# Designing a minibinder against a CheY-like receiver domain from Bacillales

Two neighbouring arginines give this site its character. They sit side by side on the target, next to a short loop that carries a glutamate and a glycine, so positive charge, negative charge and bare backbone lie close together. The protein is annotated as a CheY-like receiver, a kind of domain best known from bacterial signalling.

Target sequence: MAIAVVVNDEGIVTPIVEGTILRIIQQDHSVEDLRNPALDLTEGRRGATLRKAIELGATTFVAPPETFCELSYKKAQEEQISFINIPANQSFAQVAEQLKSGTIQQSNELPADEVVASAPVTK

The arginines are R45 and R46, and the loop before them holds E43 and G44. Further along the surface lies a helical stretch with E70, L71, S72 and K75, which offers one greasy side chain among polar and charged ones. The third region is the loop from V116 to T122, mostly small residues and a proline, P120.

The binder was a 68-residue minibinder with three helices.

Starting design: DLNSPVTREDYERYREELKRKALRYERRHGVSERESERYLRNALDDLGFIYHDGEPKRAVERLLRKFD

Co-folded model of the target and the binder:
């Protein structure tokens, strides 16, 4: 069971579309870093990174606000991905410490207002 | 037909249709240019997801209807 997280060059955990590195944290705490697949696309970016994470064995995704849009969120749920919901602008070091201490909560849902809408909400 | 996957040719047509619908929505509802651009970018991201994931055309039709 592995945990996926996207980080930027400064070590901050970011939404999928804002980071440069897809980081996979293995159960033994070893880390594998890959170039974030979202960097290679102008469309379908969130889906590409999600698919790569699942391919690499991730069962959990660390998600600050706006990490997923409606369709990538639905796909993540369909693939049984658990979410670690965190505030914006947390460092990977902070998240890693919370994981080691066991203080981090996983959920099968994200707050609805943190999932990016694909179109205006009318009324 | 709506159960069939989005082909590359379909993807290109849907992209242009989505741009047209988003612009029409912006004009009709007075959405700011910045907000409209944000919605279009996110909708195009979903369209790309549908195409690359092999989802059926029905998923695109649902996306397009959000801009009706």
């Amino acid at each position: 069971m592995a945990i996926a997280v996207v980080v930027n060059d400064e070590g901050i955990v970011t939404p999928i579309v804002e980071g440069t590195i897809l980081r996979i944290i293995q159960q033994d705490h070893s880390v594998e870093d890959l170039r974030n697949p979202a960097l290679d696309l102008t469309e379908g970016r969130r889906g590409a990174t999600l698919r790569k994470a699942i391919e690499l064995g991730a069962t959990t995704f660390v998600a600050p606000p706006e990490t997923f849009c409606e369709l990538s969120y639905k796909k993540a749920q369909e693939e049984q991905i658990s979410f670690i919901n965190i505030p914006a602008n947390q460092s990977f070091a902070q998240v890693a410490e919370q994981l080691k201490s066991g203080t981090i909560q996983q959920s099968n849902e994200l707050p609805a207002d943190e999932v990016v809408a694909s179109a205006p909400v009318t009324k | 037909d709506l159960n069939s996957p989005v082909t590359r040719e379909d993807y290109e047509r849907y992209r242009e249709e989505l741009k047209r619908k988003a612009l029409r929505y912006e004009r009709r509802h007075g959405v700011s240019e910045r907000e409209s651009e944000r919605y279009l970018r996110n909708a195009l991201d979903d369209l790309g997801f549908i195409y690359h994931d092999g989802e059926p055309k029905r998923a695109v039709e649902r996306l397009l209807r959000k801009f009706d």

Helix 2 lay across the middle of the site. D45 paired with the target's R46 and hydrogen-bonded to the backbone of G44 and R45, F49 and I50 covered L71, and D53 paired with R51 and K75. Helix 1 contributed Y11 and R15 at E43 and Y25 at P120 and T122. Helix 3 added K66, paired with E70, and F67, against A119.

All structures and outcomes here are computed, not measured: they are what a prediction model expects, and real binding may differ.

## Trial 1: G48T/H52Q

Both mutations fell on helix 2. G48 only grazed the target's E43 and G44, and H52 made similarly light contact with L41, E43 and R51. G48T added a small branched side chain, while H52Q exchanged a ring for an amide.

The double mutant scored far below the starting design, which remained the best design so far. The model could not place the mutant with confidence, so its new contacts cannot be read. The bulk added at G48 may have been poorly tolerated, but the pair does not separate the two mutations.

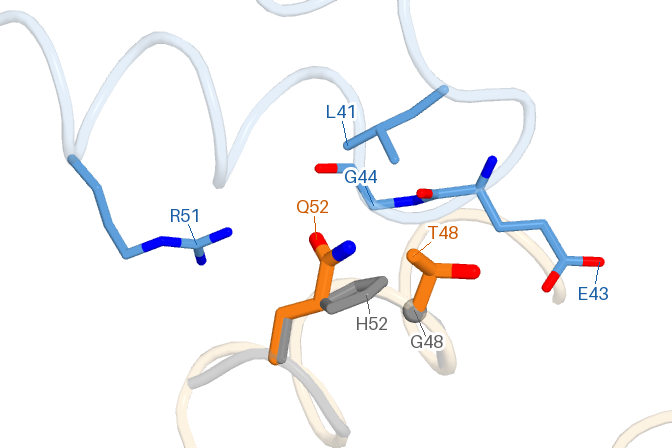
G48T and H52Q, with the old side chains in gray, the new ones in orange and the target's L41, E43, G44 and R51 in blue, laid onto the earlier design's pose. These views use one predicted model apiece and draw its polar contacts as dashes; the description keeps to bonds found in a majority of the models.

## Trial 2: N42W/H52D

N42, on helix 2, lay against the target's V116 and hydrogen-bonded to the backbone of A117. N42W put a large aromatic there. H52D placed an acid at the position that brushed L41, E43 and R51.

This was a far poorer predicted binder, and the best design so far did not change. No dependable pose came back. Tryptophan is much larger than asparagine and lacks its amide, which may have cost the contact with the V116–A117 loop, though H52D could also have contributed.

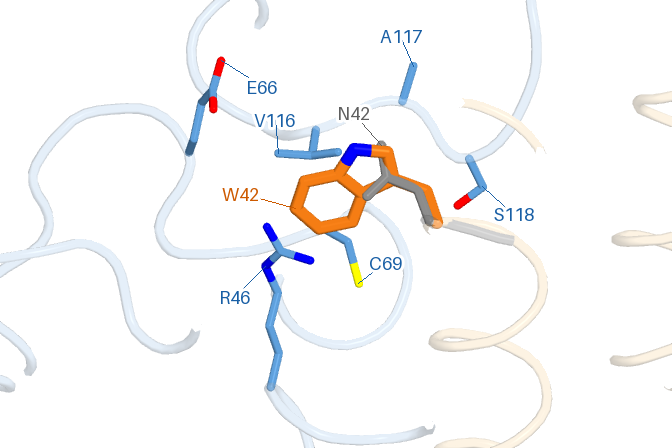
N42W beside the target's R46, E66, C69, V116, A117 and S118, laid onto the earlier design's pose.

## Trial 3: Y11A/R38A

Y11, on helix 1, hydrogen-bonded to the target's E43. R38, on helix 2, formed a salt bridge with E66. Both were cut back to alanine.

The mutant scored below the best design so far, which was kept. The prediction was too uncertain to show what replaced the lost contacts. Alanine can supply neither the hydrogen bond nor the charge, so losing two polar links to target glutamates is a plausible reason. Their separate shares are unknown.

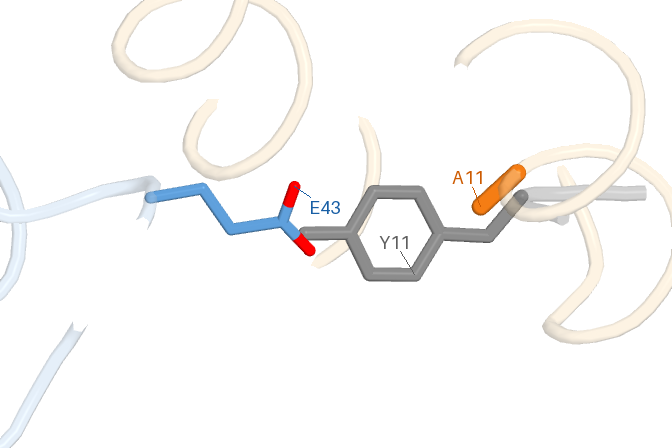
Y11A beside the target's E43.

## Trial 4: F49W

F49, on helix 2, rested against the target's G47, L71 and K75. F49W kept an aromatic side chain but made it larger.

The mutation was predicted to be harmful, though not among the most damaging, and F49 stayed. The model gave no trustworthy pose for W49. Since greasy character was retained, the extra size is the likelier problem.

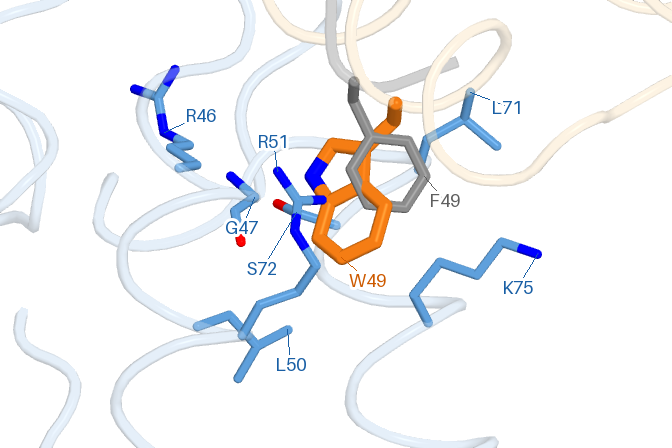
F49W among the target's R46, G47, L50, R51, L71, S72 and K75.

## Trial 5: E12L/H52E

E12, on helix 1, had no lasting contact with the target. H52, on helix 2, lay loosely near L41, E43 and R51. E12L replaced a charge with a greasy side chain, and H52E introduced an acid.

The pair made a poorer predicted binder, and neither mutation was carried forward. With no reliable pose, the contacts do not say why. An acid at position 52 would be near both E43 and R51, so charge alone points in two directions.

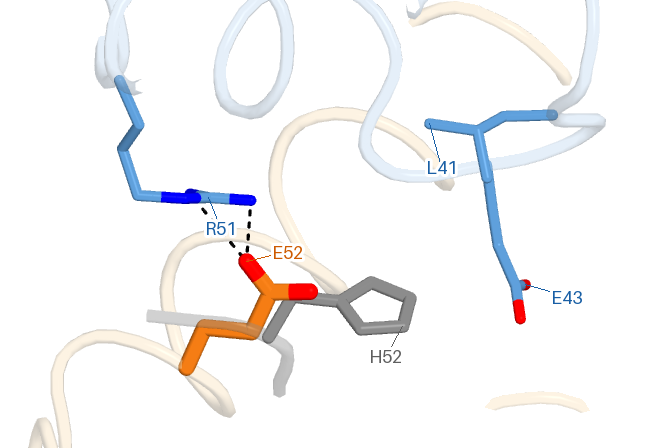
H52E beside the target's L41, E43 and R51.

## Trial 6: L44A/D45L

These neighbours on helix 2 faced the loop before the arginines. L44 lay against the target's E43. D45 did more: a salt bridge with R46, hydrogen bonds to the backbone of G44 and R45, and a backbone-to-backbone hydrogen bond with G44. L44A trimmed one side chain, and D45L swapped an acid for a greasy residue.

The result scored far below the best design so far, which stood. The mutant's binding pose was left unresolved. Leucine cannot pair with an arginine, so the lost charge at D45 is a reasonable suspect, but L44A was changed at the same time.

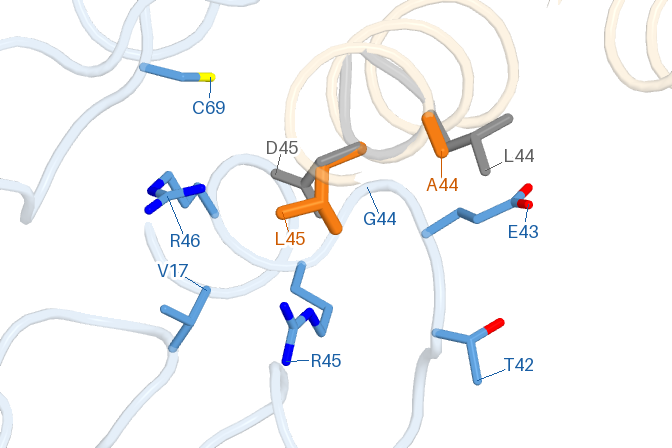
L44A and D45L near the target's V17, T42, E43, G44, R45, R46 and C69, laid onto the earlier design's pose.

## Trial 7: R38S/N42F

R38 again gave up its salt bridge with the target's E66, this time to serine. N42, with its contact to V116 and its hydrogen bond to the backbone of A117, became phenylalanine.

Predicted binding was far worse, and both original residues were retained. The model offered no clear view of the new interface. F42 lacks the amide that N42 used, and S38 lacks the charge of R38. Either loss could matter, and this pair cannot apportion them.

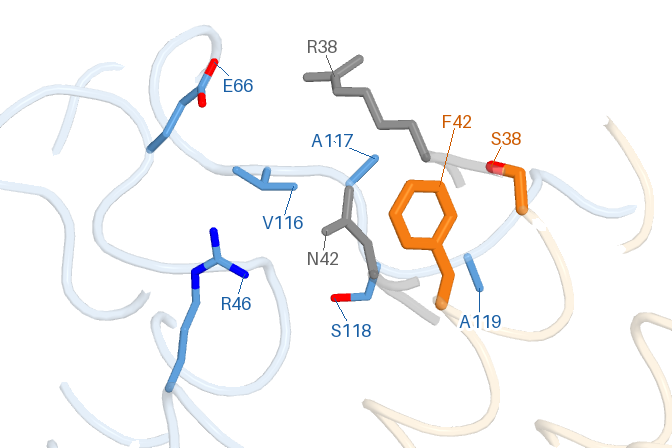
N42F and R38S near the target's R46, E66, V116, A117, S118 and A119.

## Trial 8: G48K

G48, on helix 2, came within light touching distance of the target's E43 and G44. G48K was tried alone, putting a long, positively charged side chain in place of none.

It was predicted to be strongly harmful, and glycine stayed. No settled pose emerged. Lysine might have been expected to suit nearby E43 by charge, so its bulk is the more likely difficulty.

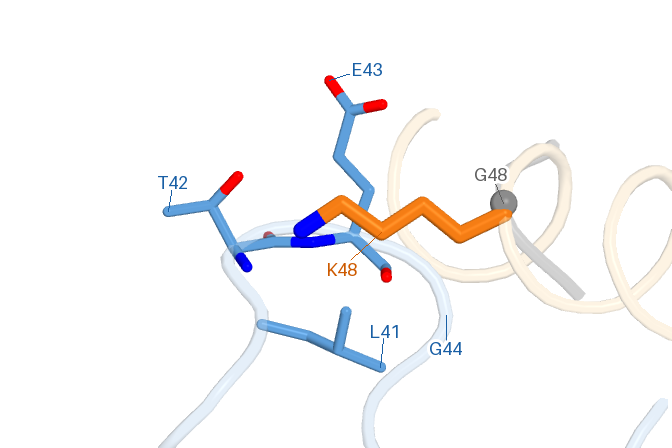
G48K beside the target's L41, T42, E43 and G44, laid onto the earlier design's pose.

## Trial 9: D46E

D46, on helix 2, touched the target's L71 and hydrogen-bonded to S118, but it also sat close to E70, a like charge. D46E kept the acid and lengthened its side chain by one carbon.

The mutant scored far above the starting design and became the best design so far, with E46 carried forward. E46 kept L71 and the S118 hydrogen bond, gained contact with C69, and hydrogen-bonded to the backbone of E70 and L71. It remained near the charge of E70. The added length probably let the same acid reach more of this surface.

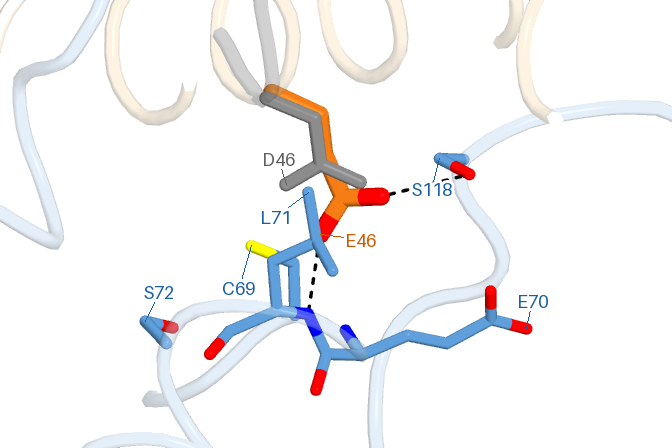
D46E beside the target's C69, E70, L71, S72 and S118.

## Trial 10: Y39E/H52E

Y39, on helix 2, lay against the target's A119 and P120. H52 lightly touched E43 and R51. Both became glutamate.

This was a far poorer predicted binder than the design with E46, which was kept. Here the pose could be read. E39 held on to P120 but lost A119, and E52 did little more than brush R51. Elsewhere, D45 gained a salt bridge with R45 but lost its backbone-to-backbone hydrogen bond with G44, and E46 lost its hydrogen bond to the backbone of E70. A charged side chain is probably a weaker partner than tyrosine for alanine and proline, although H52E may share the blame.

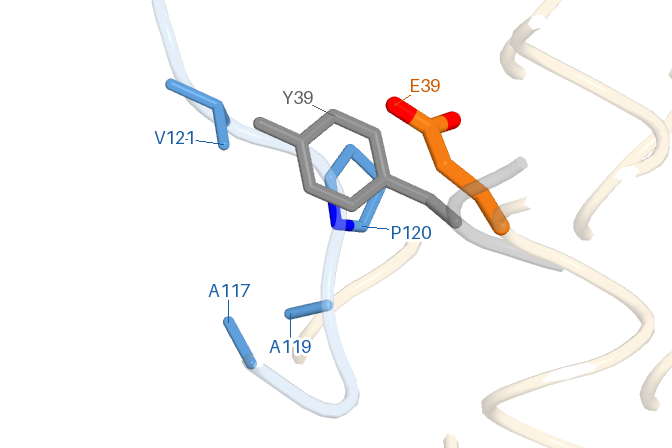
Y39E beside the target's A117, A119, P120 and V121.

## Trial 11: F49L/I50L

F49 covered the target's G47, L71 and K75, while its neighbour I50 touched L71. Both became leucine, so the surface stayed greasy but changed shape.

The pair made a better predicted binder, and both mutations joined the best design so far. L49 touched L71, S72 and K75, and L50 kept L71. N42 gained a hydrogen bond to R46, and L44 a backbone-to-backbone one with G44, while D45 lost its own with G44 and K66 lost a hydrogen bond to S118. Leucine's smaller size at position 49 may have suited the site, but the two mutations were not separated.

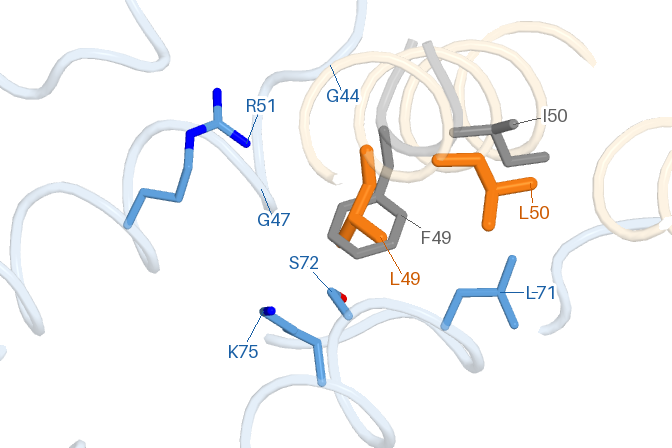
F49L and I50L near the target's G44, G47, R51, L71, S72 and K75.

## Trial 12: N42Q/D45N

N42 now hydrogen-bonded to the target's R46 and lay against V116. D45 formed salt bridges with both R45 and R46 and hydrogen-bonded to the backbone of G44 and R45. N42Q lengthened an amide, and D45N exchanged an acid for a neutral amide of similar size.

The double mutant scored far below the best design so far, which was unchanged. Its pose could not be trusted. N45 cannot form the salt bridges of D45, so the missing charge is a likely contributor, though N42Q was altered too.

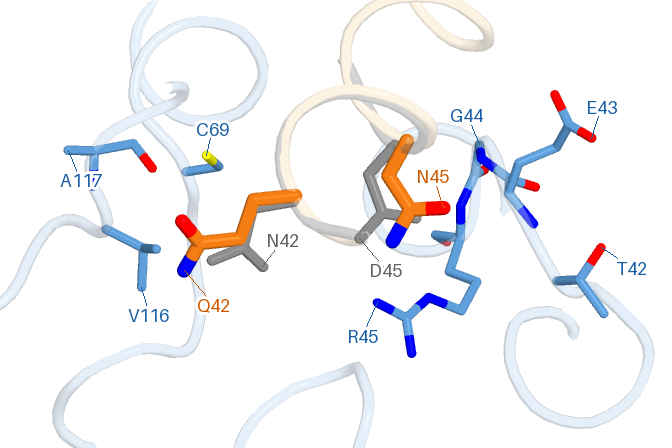
N42Q and D45N near the target's T42, E43, G44, R45, C69, V116 and A117, laid onto the earlier design's pose.

## Trial 13: D45A/D53G

D45 held the same salt bridges and backbone hydrogen bonds, and D53, further along helix 2, paired with the target's K75. D45A and D53G removed both acids.

Predicted binding fell far below the best design so far, and both aspartates were retained. The model found no convincing arrangement for the mutant. Losing two negative charges opposite arginines and a lysine offers a simple explanation, but not one that ranks the two positions.

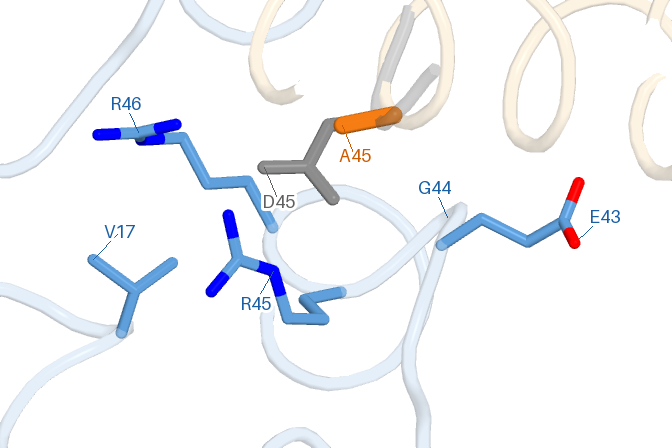
D45A beside the target's V17, E43, G44, R45 and R46, laid onto the earlier design's pose.

## Trial 14: E46V/L49Q

E46 touched the target's C69, L71 and S118, and hydrogen-bonded to S118 and to the backbone of E70, L71 and S72. L49 lay against L71, S72 and K75. E46V replaced the acid with a greasy side chain, while L49Q replaced a greasy side chain with a polar one.

The pair was predicted to be severely harmful, and E46 and L49 stayed. The new contacts remained unclear. Valine cannot make the hydrogen bonds of E46, and glutamine is a less natural partner for L71. Both changes may have counted.

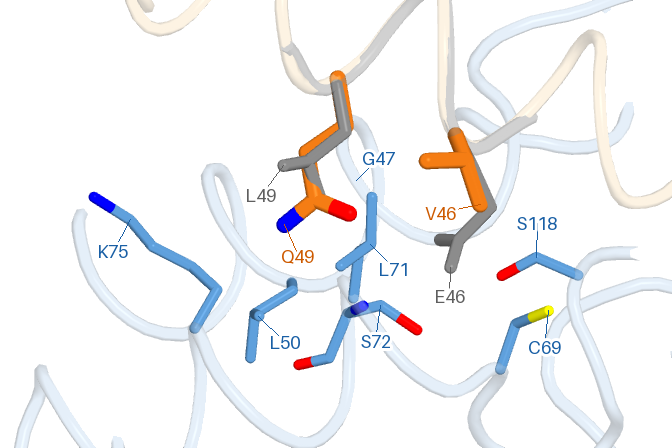
E46V and L49Q among the target's G47, L50, C69, L71, S72, K75 and S118, laid onto the earlier design's pose.

## Trial 15: H29R

H29, near the end of helix 1, lightly touched the target's T122. H29R, tried alone, gave a longer side chain with a firm positive charge.

It was a far poorer predicted binder, so H29 was kept. The pose shifted. R29 had no lasting contact, R15 no longer lay against E43, N42 lost its hydrogen bond to R46, and L44 lost its backbone-to-backbone link with G44. These losses accompany the poorer score, but the contacts do not show why this mutation caused the shift.

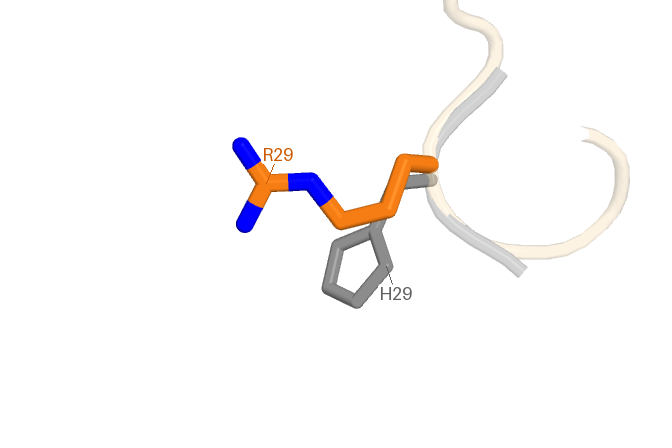
H29R with the old binder laid onto the new pose, where no target residue is close enough to be drawn.

## Trial 16: E46Y

E46 was changed alone, from an acid that touched the target's C69, L71 and S118 and hydrogen-bonded to nearby backbone, to a bulky aromatic.

E46Y scored far below the best design so far, and glutamate remained. No firm pose was available for Y46. Tyrosine is larger and carries no negative charge, and either difference could have disrupted this contact.

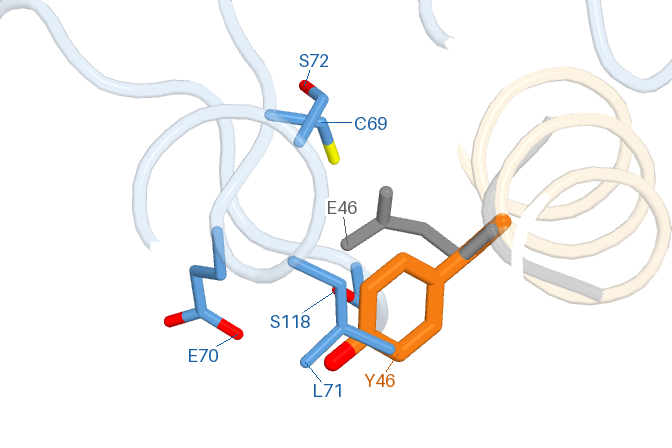
E46Y beside the target's C69, E70, L71, S72 and S118, laid onto the earlier design's pose.

## Trial 17: E26Y/H52Q

E26, on helix 1, had no lasting target contact. H52, on helix 2, lay against the target's R51. E26Y introduced an aromatic side chain with a hydroxyl, and H52Q introduced a neutral amide.

The double mutant scored above the best design so far, and both mutations were carried forward. Y26 lay against P120 and hydrogen-bonded to the backbone of S118. Q52 touched G44 and hydrogen-bonded to its backbone. Y25 also gained contact with A119 and a hydrogen bond to the backbone of P120, while Y39 lost A119 and E46 lost part of its network. Tyrosine's mix of aromatic and polar character plausibly suits the P120 loop, but the gain belongs to the pair.

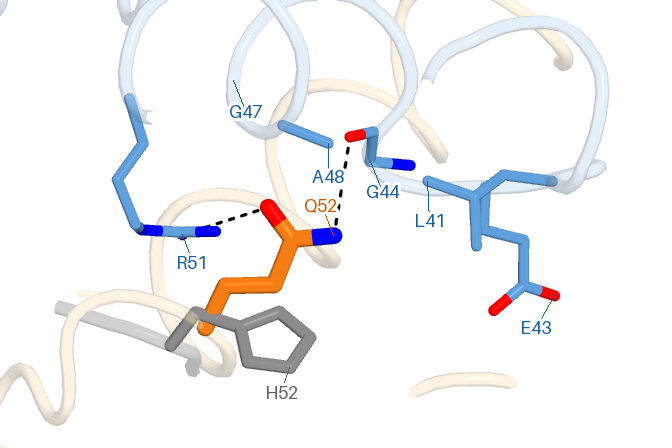
H52Q beside the target's L41, E43, G44, G47, A48 and R51.

## Trial 18: Y25I/E46K

Y25, on helix 1, lay against the target's A119 and P120 and hydrogen-bonded to the backbone of P120. E46 touched C69 and L71 and hydrogen-bonded to S118 and to the backbone of E70 and L71. Y25I removed an aromatic ring and hydroxyl, and E46K reversed a charge.

Predicted binding was far worse, and neither mutation was kept. The mutant's placement was too doubtful to interpret. K46 would have relieved the like charge near E70, so that repulsion was evidently not the whole story. Isoleucine also cannot make the hydrogen bond of Y25.

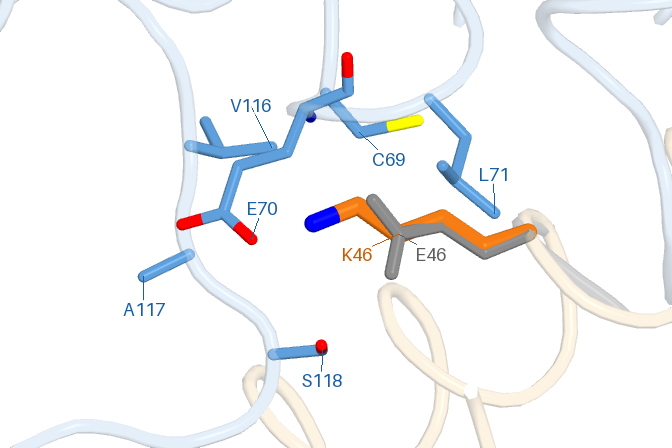
E46K beside the target's C69, E70, L71, V116, A117 and S118, laid onto the earlier design's pose.

## Trial 19: R28E

R28, on helix 1, had no lasting contact with the target. R28E reversed its charge.

The mutation was predicted to be essentially neutral, and the best design so far was left as it was. E28 made no lasting contact either, which fits a position that plays little direct part in the interface.

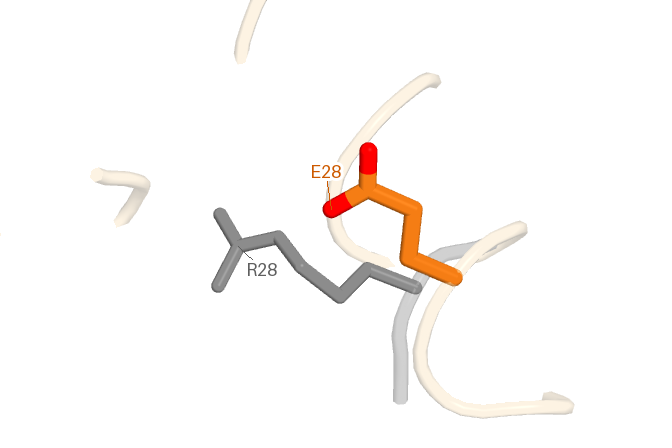
R28E, where no target residue is close enough to be drawn.

## The final design

The overall best was the design reached in trial 17, carrying E26Y, D46E, F49L, I50L and H52Q. It scored far above the starting design, and its computed interface was confident.

Final design: DLNSPVTREDYERYREELKRKALRYYRRHGVSERESERYLRNALDELGLLYQDGEPKRAVERLLRKFD

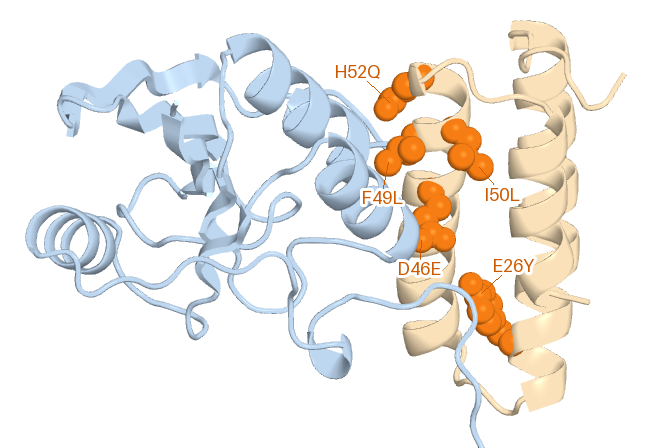
The whole final complex, with the target in pale blue, the binder in pale orange and the side chains that differ from the start as orange spheres.

## What this target wants from a binder

The predictions favor a helix 2 that brings acids to the basic patches and keeps a small greasy surface over L71. At position 45, aspartate is the safest choice: it paired with R45 and R46, and leucine, asparagine and alanine all came in far poorer designs. Each arrived with a second mutation, so the case is consistent but not isolated. D53, opposite R51 and K75, is also worth keeping, on thinner evidence.

Position 46 has the clearest support. Glutamate beat aspartate by a large margin when changed alone, and tyrosine alone was far worse. Valine and lysine also failed to help, each within a pair. An acid with glutamate's reach is favored, even beside E70.

At position 49, a greasy side chain of moderate size is favored. Tryptophan alone was worse, glutamine came in a far poorer pair, and leucine came in a better one with I50L. Position 48 should stay glycine: lysine alone was far worse, and threonine was in a pair that did no better.

Asparagine is the cautious choice at position 42, since tryptophan, phenylalanine and glutamine all came in far poorer pairs. At position 52, glutamine is promising but unproven, having appeared in one losing pair and one improving pair. Both acids there came only in losing pairs.

For the P120 loop, tyrosines at 25, 26 and 39 are favored, with aromatic surface for the proline and hydroxyls for polar contact, although none was tested alone. H29 should be left in place, because arginine there shifted the whole pose. Y11 and R15 are sensible partners for E43, though Y11 was tested only alongside R38 and R15 not at all. Position 28 appears free to vary.

Above all, the predictions advise against removing acids that face the arginines, adding bulk at glycine 48, or putting charge where the binder meets alanine and proline.